Biochemist: What surface does this nanobody cover on its target, a FAS1 domain-containing protein from Ciona intestinalis? Here are the sequences, each numbered sequentially rather than by an antibody scheme.

Target: MQRILDGDGDFTFFAPSNAAFERIPRHVRNRLFRKRQLLTRVIRFHLISGFSCSDKLQQRSYRHRTHLGGSVFTCPKKRGIFLGRKRKRLRAKVTESDIEASNGVIHAINNLLLPRKFKLLH

Starting nanobody: QVQLVESGGGSVQAGGSLRLSCAASGNTDFILSMGWFRQGPGKEREGVASIFLVVGLTYYTDSVKGRFTISQDNAKNTIYLQMNSLKPEDTAMYFCAGVGGLEVRPLNLGAMDYWGRGTQVTVSS

Predicted complex (target, then binder):
Amino acid sequence: MQRILDGDGDFTFFAPSNAAFERIPRHVRNRLFRKRQLLTRVIRFHLISGFSCSDKLQQRSYRHRTHLGGSVFTCPKKRGIFLGRKRKRLRAKVTESDIEASNGVIHAINNLLLPRKFKLLH
Amino acid sequence: QVQLVESGGGSVQAGGSLRLSCAASGNTDFILSMGWFRQGPGKEREGVASIFLVVGLTYYTDSVKGRFTISQDNAKNTIYLQMNSLKPEDTAMYFCAGVGGLEVRPLNLGAMDYWGRGTQVTVSS
């Protein structure tokens, strides 16, 4: 009745660490934190529906639709799970996986993923 | 300058309920995680519940799961802690805390940048 019959409810969040925010140029970081709506959209780009633990993500590459729209890709490699906005450009790495929340799972990542729309909204 | 102000504490009998509020003011645009911590008599401060404000992910320490619920206002300047089925062991000073930026570890005491002054919750037998 619960998960088998209904099939949804939980979230997976690829959370950029504070170190990930420090890796972007200061003027970009400052603009991002000055506009709450922009920050919210960027954060939603790191949020996908469903409960994707590291065991699942290590099995193969996936294309995930984000809560902002568009997609992020995850790709397992020998050195860990990598992700990015494009399959051929995986700029972020999971640095800590499977941080459990009550309604989802969190994976820390070492780089911020900026949606294409962020640049056009400058 | 961020100011966090808790309210809603008080005294109740075991089995009762209380709802705590934490209103944030000042430069709150950078706060993406908030939570509740508590310190009982003679004990160290411990995490109770936290929420990622933008995404709505929540975490609870084991001793409060199923009894406490953290939530946020649509305006995102206030979080709440609904405390049901209260026990004498829940007696503590309850503190609201927030992180400037994004903290990936829920209930990480050492990562909190802003603290309220606390509100007392007392649960009698």

Structural biologist: It covers hydrophobic strands carrying F13, I99 and I106, a helical stretch from F33 to R44, and a polar loop at S102 and N103. All structures and binding outcomes here are computed, not measured. We compare each mutant with the parent sequence, the best so far.

Biochemist: In the nanobody's CDR1, F30 lies against target F33. Is the F30K mutant predicted to bind more strongly?

Structural biologist: Yes, it appears to, and F30K enters the parent sequence. Lysine also meets F33, so an aromatic ring seems unnecessary, though the contacts don't explain the gain.

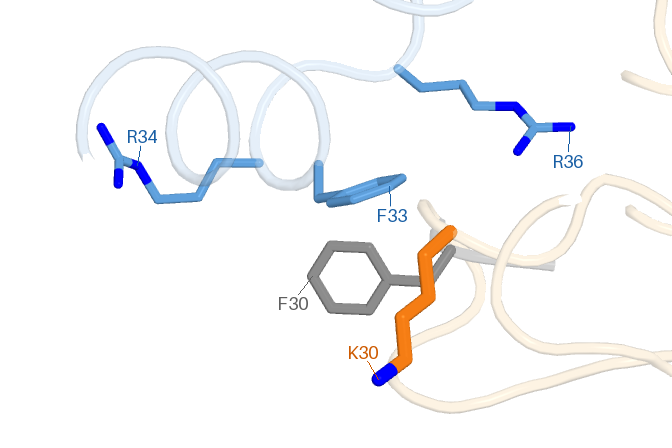
F30K beside target F33, R34 and R36, with the old side chain gray, the new one orange and target residues blue. Throughout, dashed lines are the polar contacts of just the one model drawn; the text follows the consensus of the predictions, so the two can differ.

Biochemist: Y59 in CDR2 only grazes target E100, A101 and S102. Does Y59F weaken or strengthen binding?

Structural biologist: Neither; predicted binding is steady, so the parent stays. Phenylalanine settles against target E100, A101 and I106, but small losses at binder L57 and L102 may offset that.

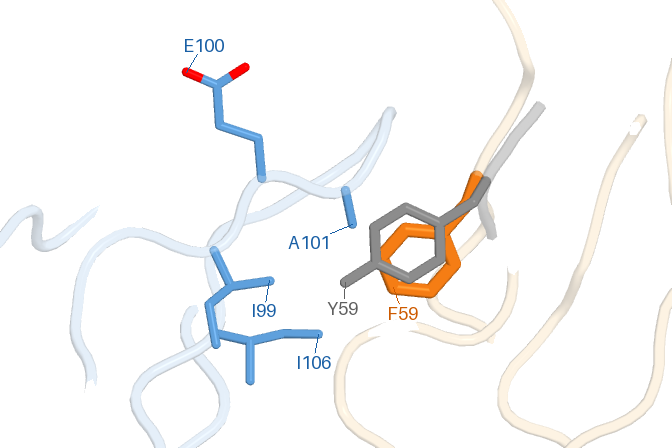
Y59F with target I99, E100, A101 and I106.

Biochemist: L57 in CDR2 nestles among target F11, F13, A101, N103, G104 and I106. Does L57F improve affinity?

Structural biologist: No, predicted affinity drops. The ring also reaches target L5, but binder G56 and T58 lose their backbone hydrogen bonds to N103. The altered shape probably nudges CDR2 off that loop.

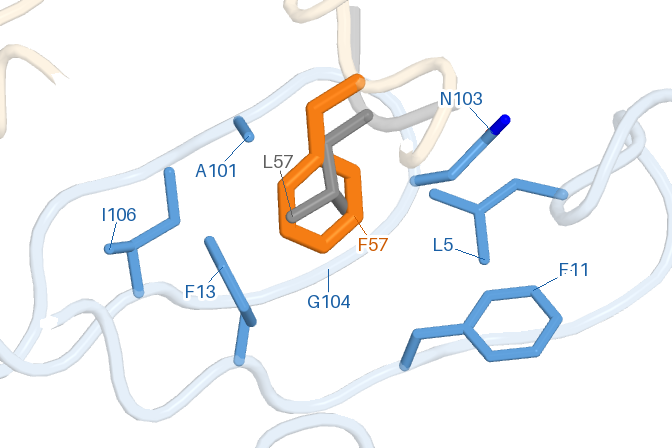
L57F with target L5, F11, F13, N103 and I106.

Biochemist: V104 in CDR3 contacts target I99 and A108. Does V104F make a better binder?

Structural biologist: No, a worse one in the prediction. The ring moves to target F13 and A15, while binder V55 loses F13 and binder F52 trades I106 for I43. It may crowd surface that CDR2 already uses.

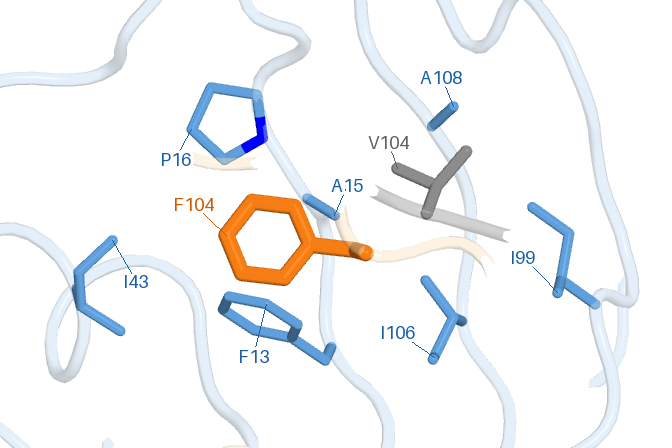
V104F with target F13, A15, I99 and A108.

Biochemist: In CDR2, G56's backbone bonds to target N103, L57 fills its hydrophobic site and Y59 skims the surface. Would G56I, L57V and Y59F be worth keeping together?

Structural biologist: No, predicted binding declines. I56 touches target I4 and F59 gains contact as before, but V57 keeps only F11 and I106, and the hydrogen bonds to N103 vanish. Those losses probably matter, though no substitution can be singled out.

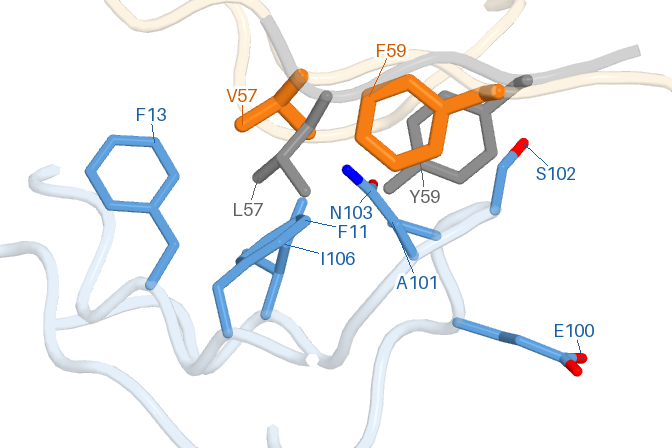
L57V and Y59F with target F11, E100, A101, N103 and I106.

Biochemist: T58 in CDR2 bonds to target S102 and N103 through its backbone, and to S102 through its hydroxyl. Is T58Q predicted to bind more strongly?

Structural biologist: No, it appears weaker. The backbone bonds survive, but the side-chain bond goes. Threonine's short reach probably places its hydroxyl just where S102 can use it.

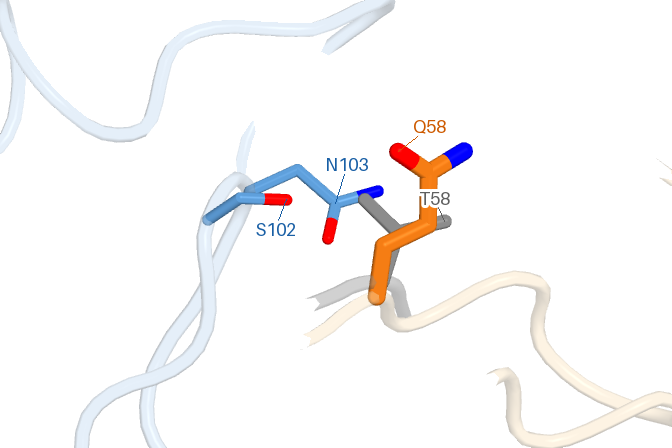
T58Q with target S102 and N103.

Biochemist: The nanobody's L32, in CDR1, rests on target L39. Does L32F weaken or strengthen binding?

Structural biologist: It greatly weakens predicted binding. The ring still meets L39, but binder K30 loses target F33 and binder L102 loses F13. A rigid ring may fit poorly against this helix, disturbing the neighbouring loops.

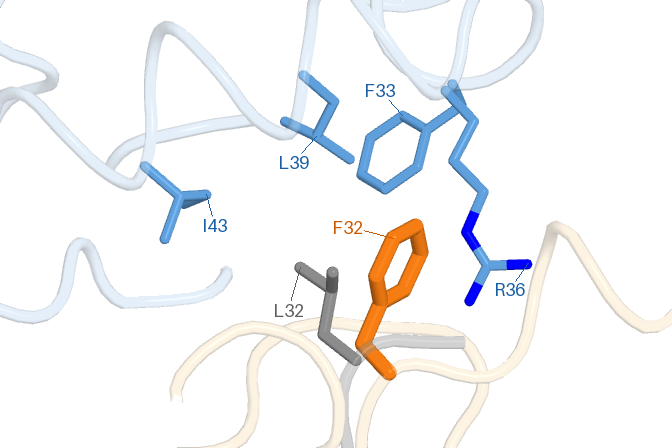
L32F with target F33, R36, L39 and I43.

Biochemist: In CDR1, D29's backbone bonds to target R36, K30 touches F33 and L32 touches L39. Do D29N, K30R and L32Y together improve affinity?

Structural biologist: No, predicted affinity falls. N29 bonds to target R34's backbone, R30 keeps F33, and Y32 meets L39 and I43. However, binder L102 loses F13 and A15. The ring at 32 is a suspect, but this mutant doesn't isolate it.

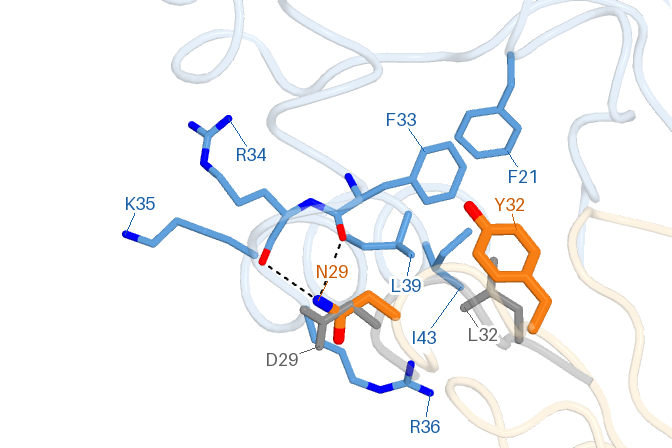
D29N and L32Y with target R34, R36, L39 and I43.

Biochemist: T28 in CDR1 just brushes target R36. Does T28W make a better binder?

Structural biologist: No, it's predicted to be no different, so T28 stays. Tryptophan lies against R36, but covering a flexible arginine at the rim probably earns little.

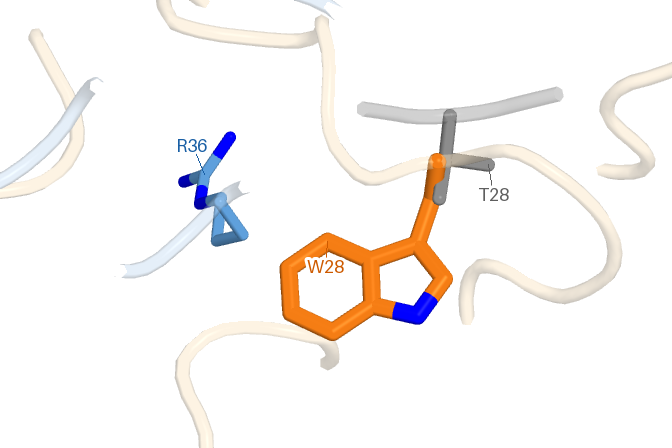
T28W with target R36.

Biochemist: Back to binder L32, against target L39. Would L32V be worth keeping?

Structural biologist: No, modelled binding declines. Valine hardly reaches target F33, L39 or I43, and binder L102 again loses F13 and A15. It seems too short for the space.

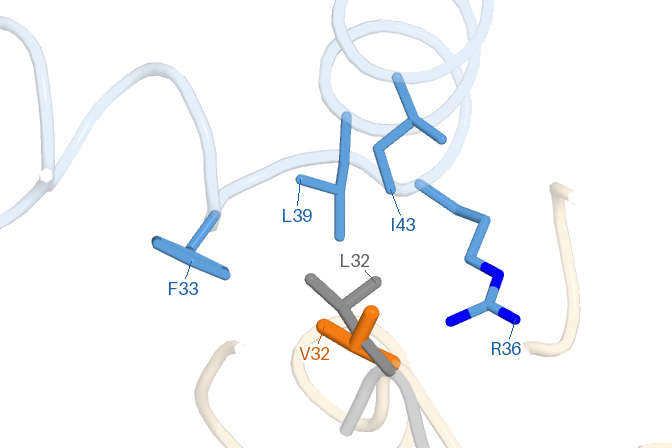
L32V with target F33, R36, L39 and I43.

Biochemist: The nanobody's L102, in CDR3, covers target F13, A15 and P16, and its backbone bonds to N18. Is L102W predicted to bind more strongly?

Structural biologist: No, more weakly. Tryptophan spreads to target S17, F21 and I43 and bonds to P16's backbone, but the N18 bond goes, and binder K30 and L57 lose contacts. The double ring may be too bulky.

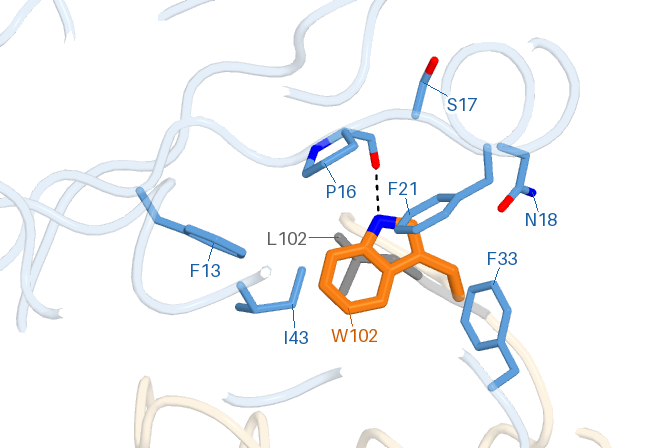
L102W with target F13, P16, S17, F21 and I43.

Biochemist: V55 in CDR2 touches target F13 and L47, L57 occupies its usual site, and R105 in CDR3 forms a salt bridge with target E96. Do V55I, L57I and R105P weaken or strengthen binding?

Structural biologist: Together they weaken it, by prediction. I55 exchanges L47 for I43, I57 keeps only F11, F13 and I106, and proline cannot form the salt bridge. The bonds to target N103 also disappear. Any of these could contribute.

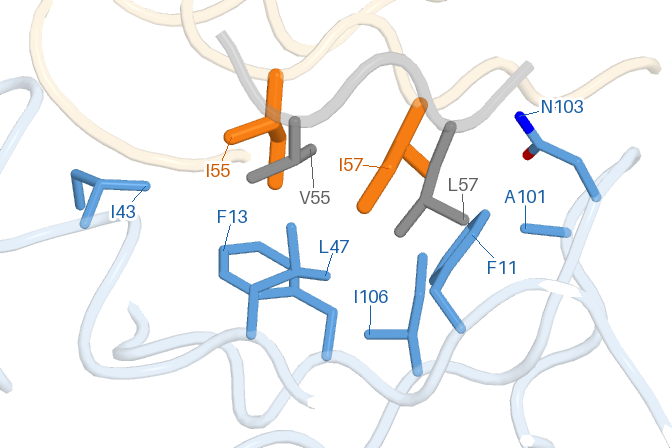
V55I and L57I with target F11, F13, I43, L47 and I106.

Biochemist: Binder L32 meets target L39, V54 in CDR2 meets T40 and I43, and T58 holds the polar loop. Do L32N, V54L and T58A improve affinity?

Structural biologist: No, predicted affinity drops sharply, and the nanobody shifts position. N32 makes little contact, L54 moves to target R36 and L39, and A58 retains only backbone bonds to S102. Loosening both helix and loop contacts probably lets it slide.

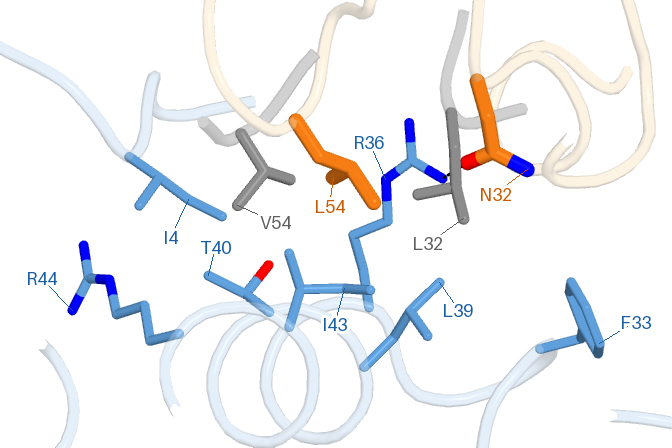
L32N and V54L with target R36, L39, T40 and I43.

Biochemist: Does L32Y alone, replacing the leucine against target L39, make a better binder?

Structural biologist: No, a far worse one in the prediction. Tyrosine meets target R36 and L39, but binder D29 loses its bond to R36 and K30 loses F33. Like phenylalanine, it seems to unsettle CDR1.

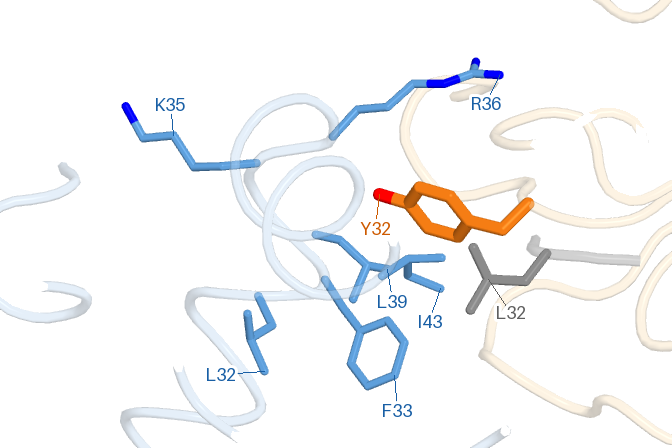
Binder L32Y with target F33, R36, L39 and I43.

Biochemist: D29 bonds to target R36 only through its backbone. Would D29N alone be worth keeping?

Structural biologist: Yes, predicted binding improves, and it joins F30K in the parent sequence. Asparagine keeps that bond and adds one to target R34's backbone, probably because its amide can donate a hydrogen bond where aspartate cannot. Binder L32 also gains target I43, and V54 gains R44, although L57 and L102 shed some contacts.

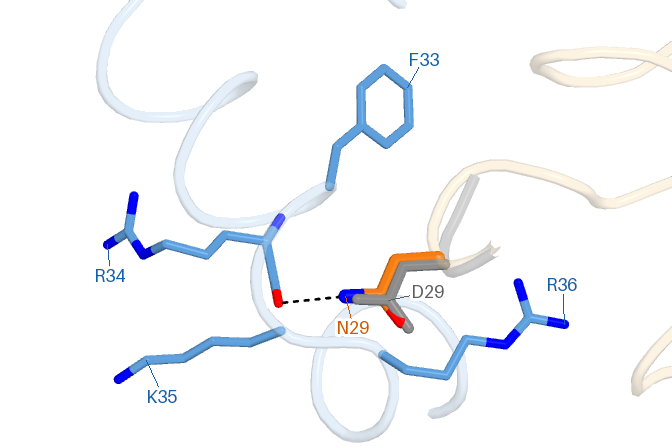
D29N with target F33, R34, K35 and R36.

Biochemist: In this parent, binder L32 touches target F21, L39 and I43. Is L32Y predicted to bind more strongly here?

Structural biologist: No, far more weakly. Tyrosine meets F33 and L39 but leaves F21 and I43, and binder L102 loses F13. N29 apparently doesn't make room for a ring.

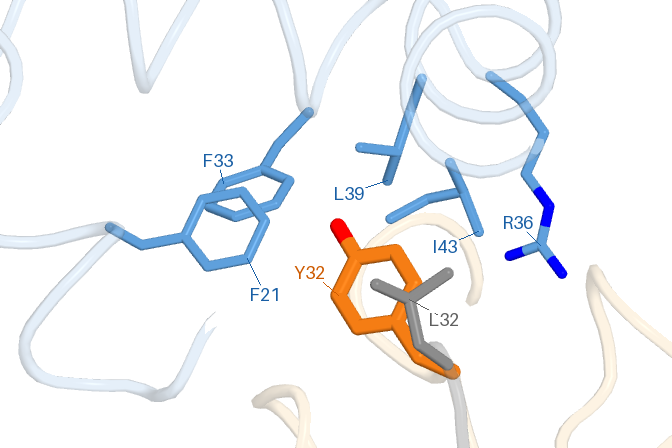
L32Y with target F21, F33, L39 and I43.

Biochemist: K30 touches target F33, L32 sits against the helices, and T58 bonds to S102 and N103. Do K30R, L32Y and T58I weaken or strengthen binding?

Structural biologist: They greatly weaken predicted binding. R30 keeps F33, Y32 sits as before, and isoleucine has no hydroxyl for target S102. L32Y alone causes a large drop, so the others' effects are unclear.

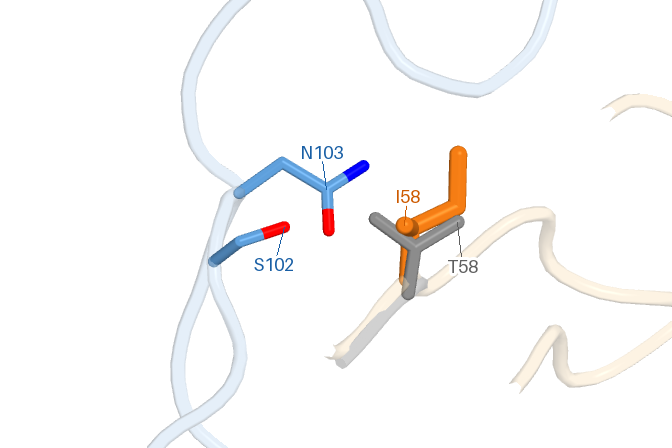
T58I with target S102 and N103.

Biochemist: V54 contacts target T40, I43 and R44, Y59 lightly touches E100 to S102, and binder L102 meets F13 and bonds to N18. Do V54I, Y59F and L102F improve affinity?

Structural biologist: Yes, predicted affinity improves, and all three are kept. I54 meets target R36, T40 and I43; F59 meets E100, A101 and I106; and F102 covers F13, P16 and I43. Fuller hydrophobic packing may outweigh losing the N18 bond and binder L32's contacts with L39 and I43. Y59F alone was neutral in an earlier parent, and the others are never isolated, so the credit belongs to the set.

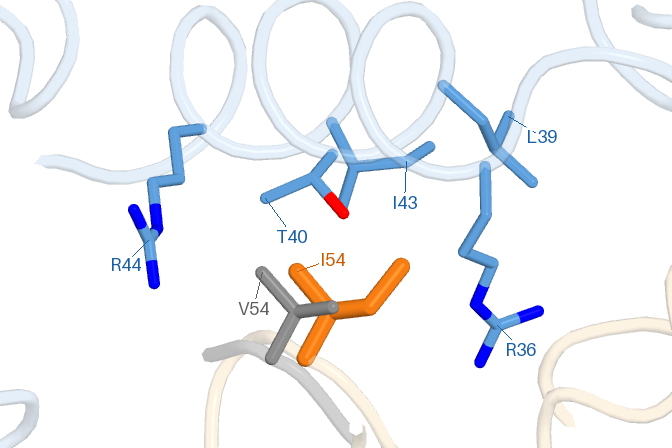
V54I with target R36, L39, T40, I43 and R44.

Biochemist: Which design is best overall?

Structural biologist: That mutant, carrying D29N, F30K, V54I, Y59F and L102F. It is predicted to bind far better than the starting nanobody, with a confidently modelled interface.

Final nanobody: QVQLVESGGGSVQAGGSLRLSCAASGNTNKILSMGWFRQGPGKEREGVASIFLIVGLTFYTDSVKGRFTISQDNAKNTIYLQMNSLKPEDTAMYFCAGVGGFEVRPLNLGAMDYWGRGTQVTVSS

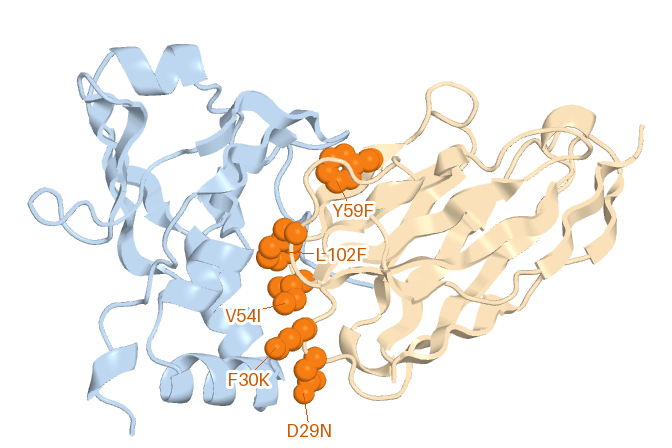
The final complex, with the target pale blue, the binder pale orange and side chains that differ from the start as orange spheres.

Biochemist: So what does this target want from a binder?

Structural biologist: The predictions favor well-fitted hydrophobic side chains over the target's strands: binder F52, V55, L57, F59 and F102 around F13 and I106, and a small V104 against I99. The target's S102–N103 loop suits backbone hydrogen bonds from binder G56 and T58, plus threonine's hydroxyl. Along the helices, they favor an amide at binder 29 that can bond to the target's backbone, lysine at 30 and, within the final combination, isoleucine at 54.

Keep leucine at binder 32: although its contacts fade in the final model, every mutant replacing it is predicted to bind worse. Avoid rings at 32, 57 and 104, tryptophan at 102, and changes that cost CDR2 its hydrogen bonds. Extra contact from a bigger side chain is a poor guide when its neighbours lose theirs.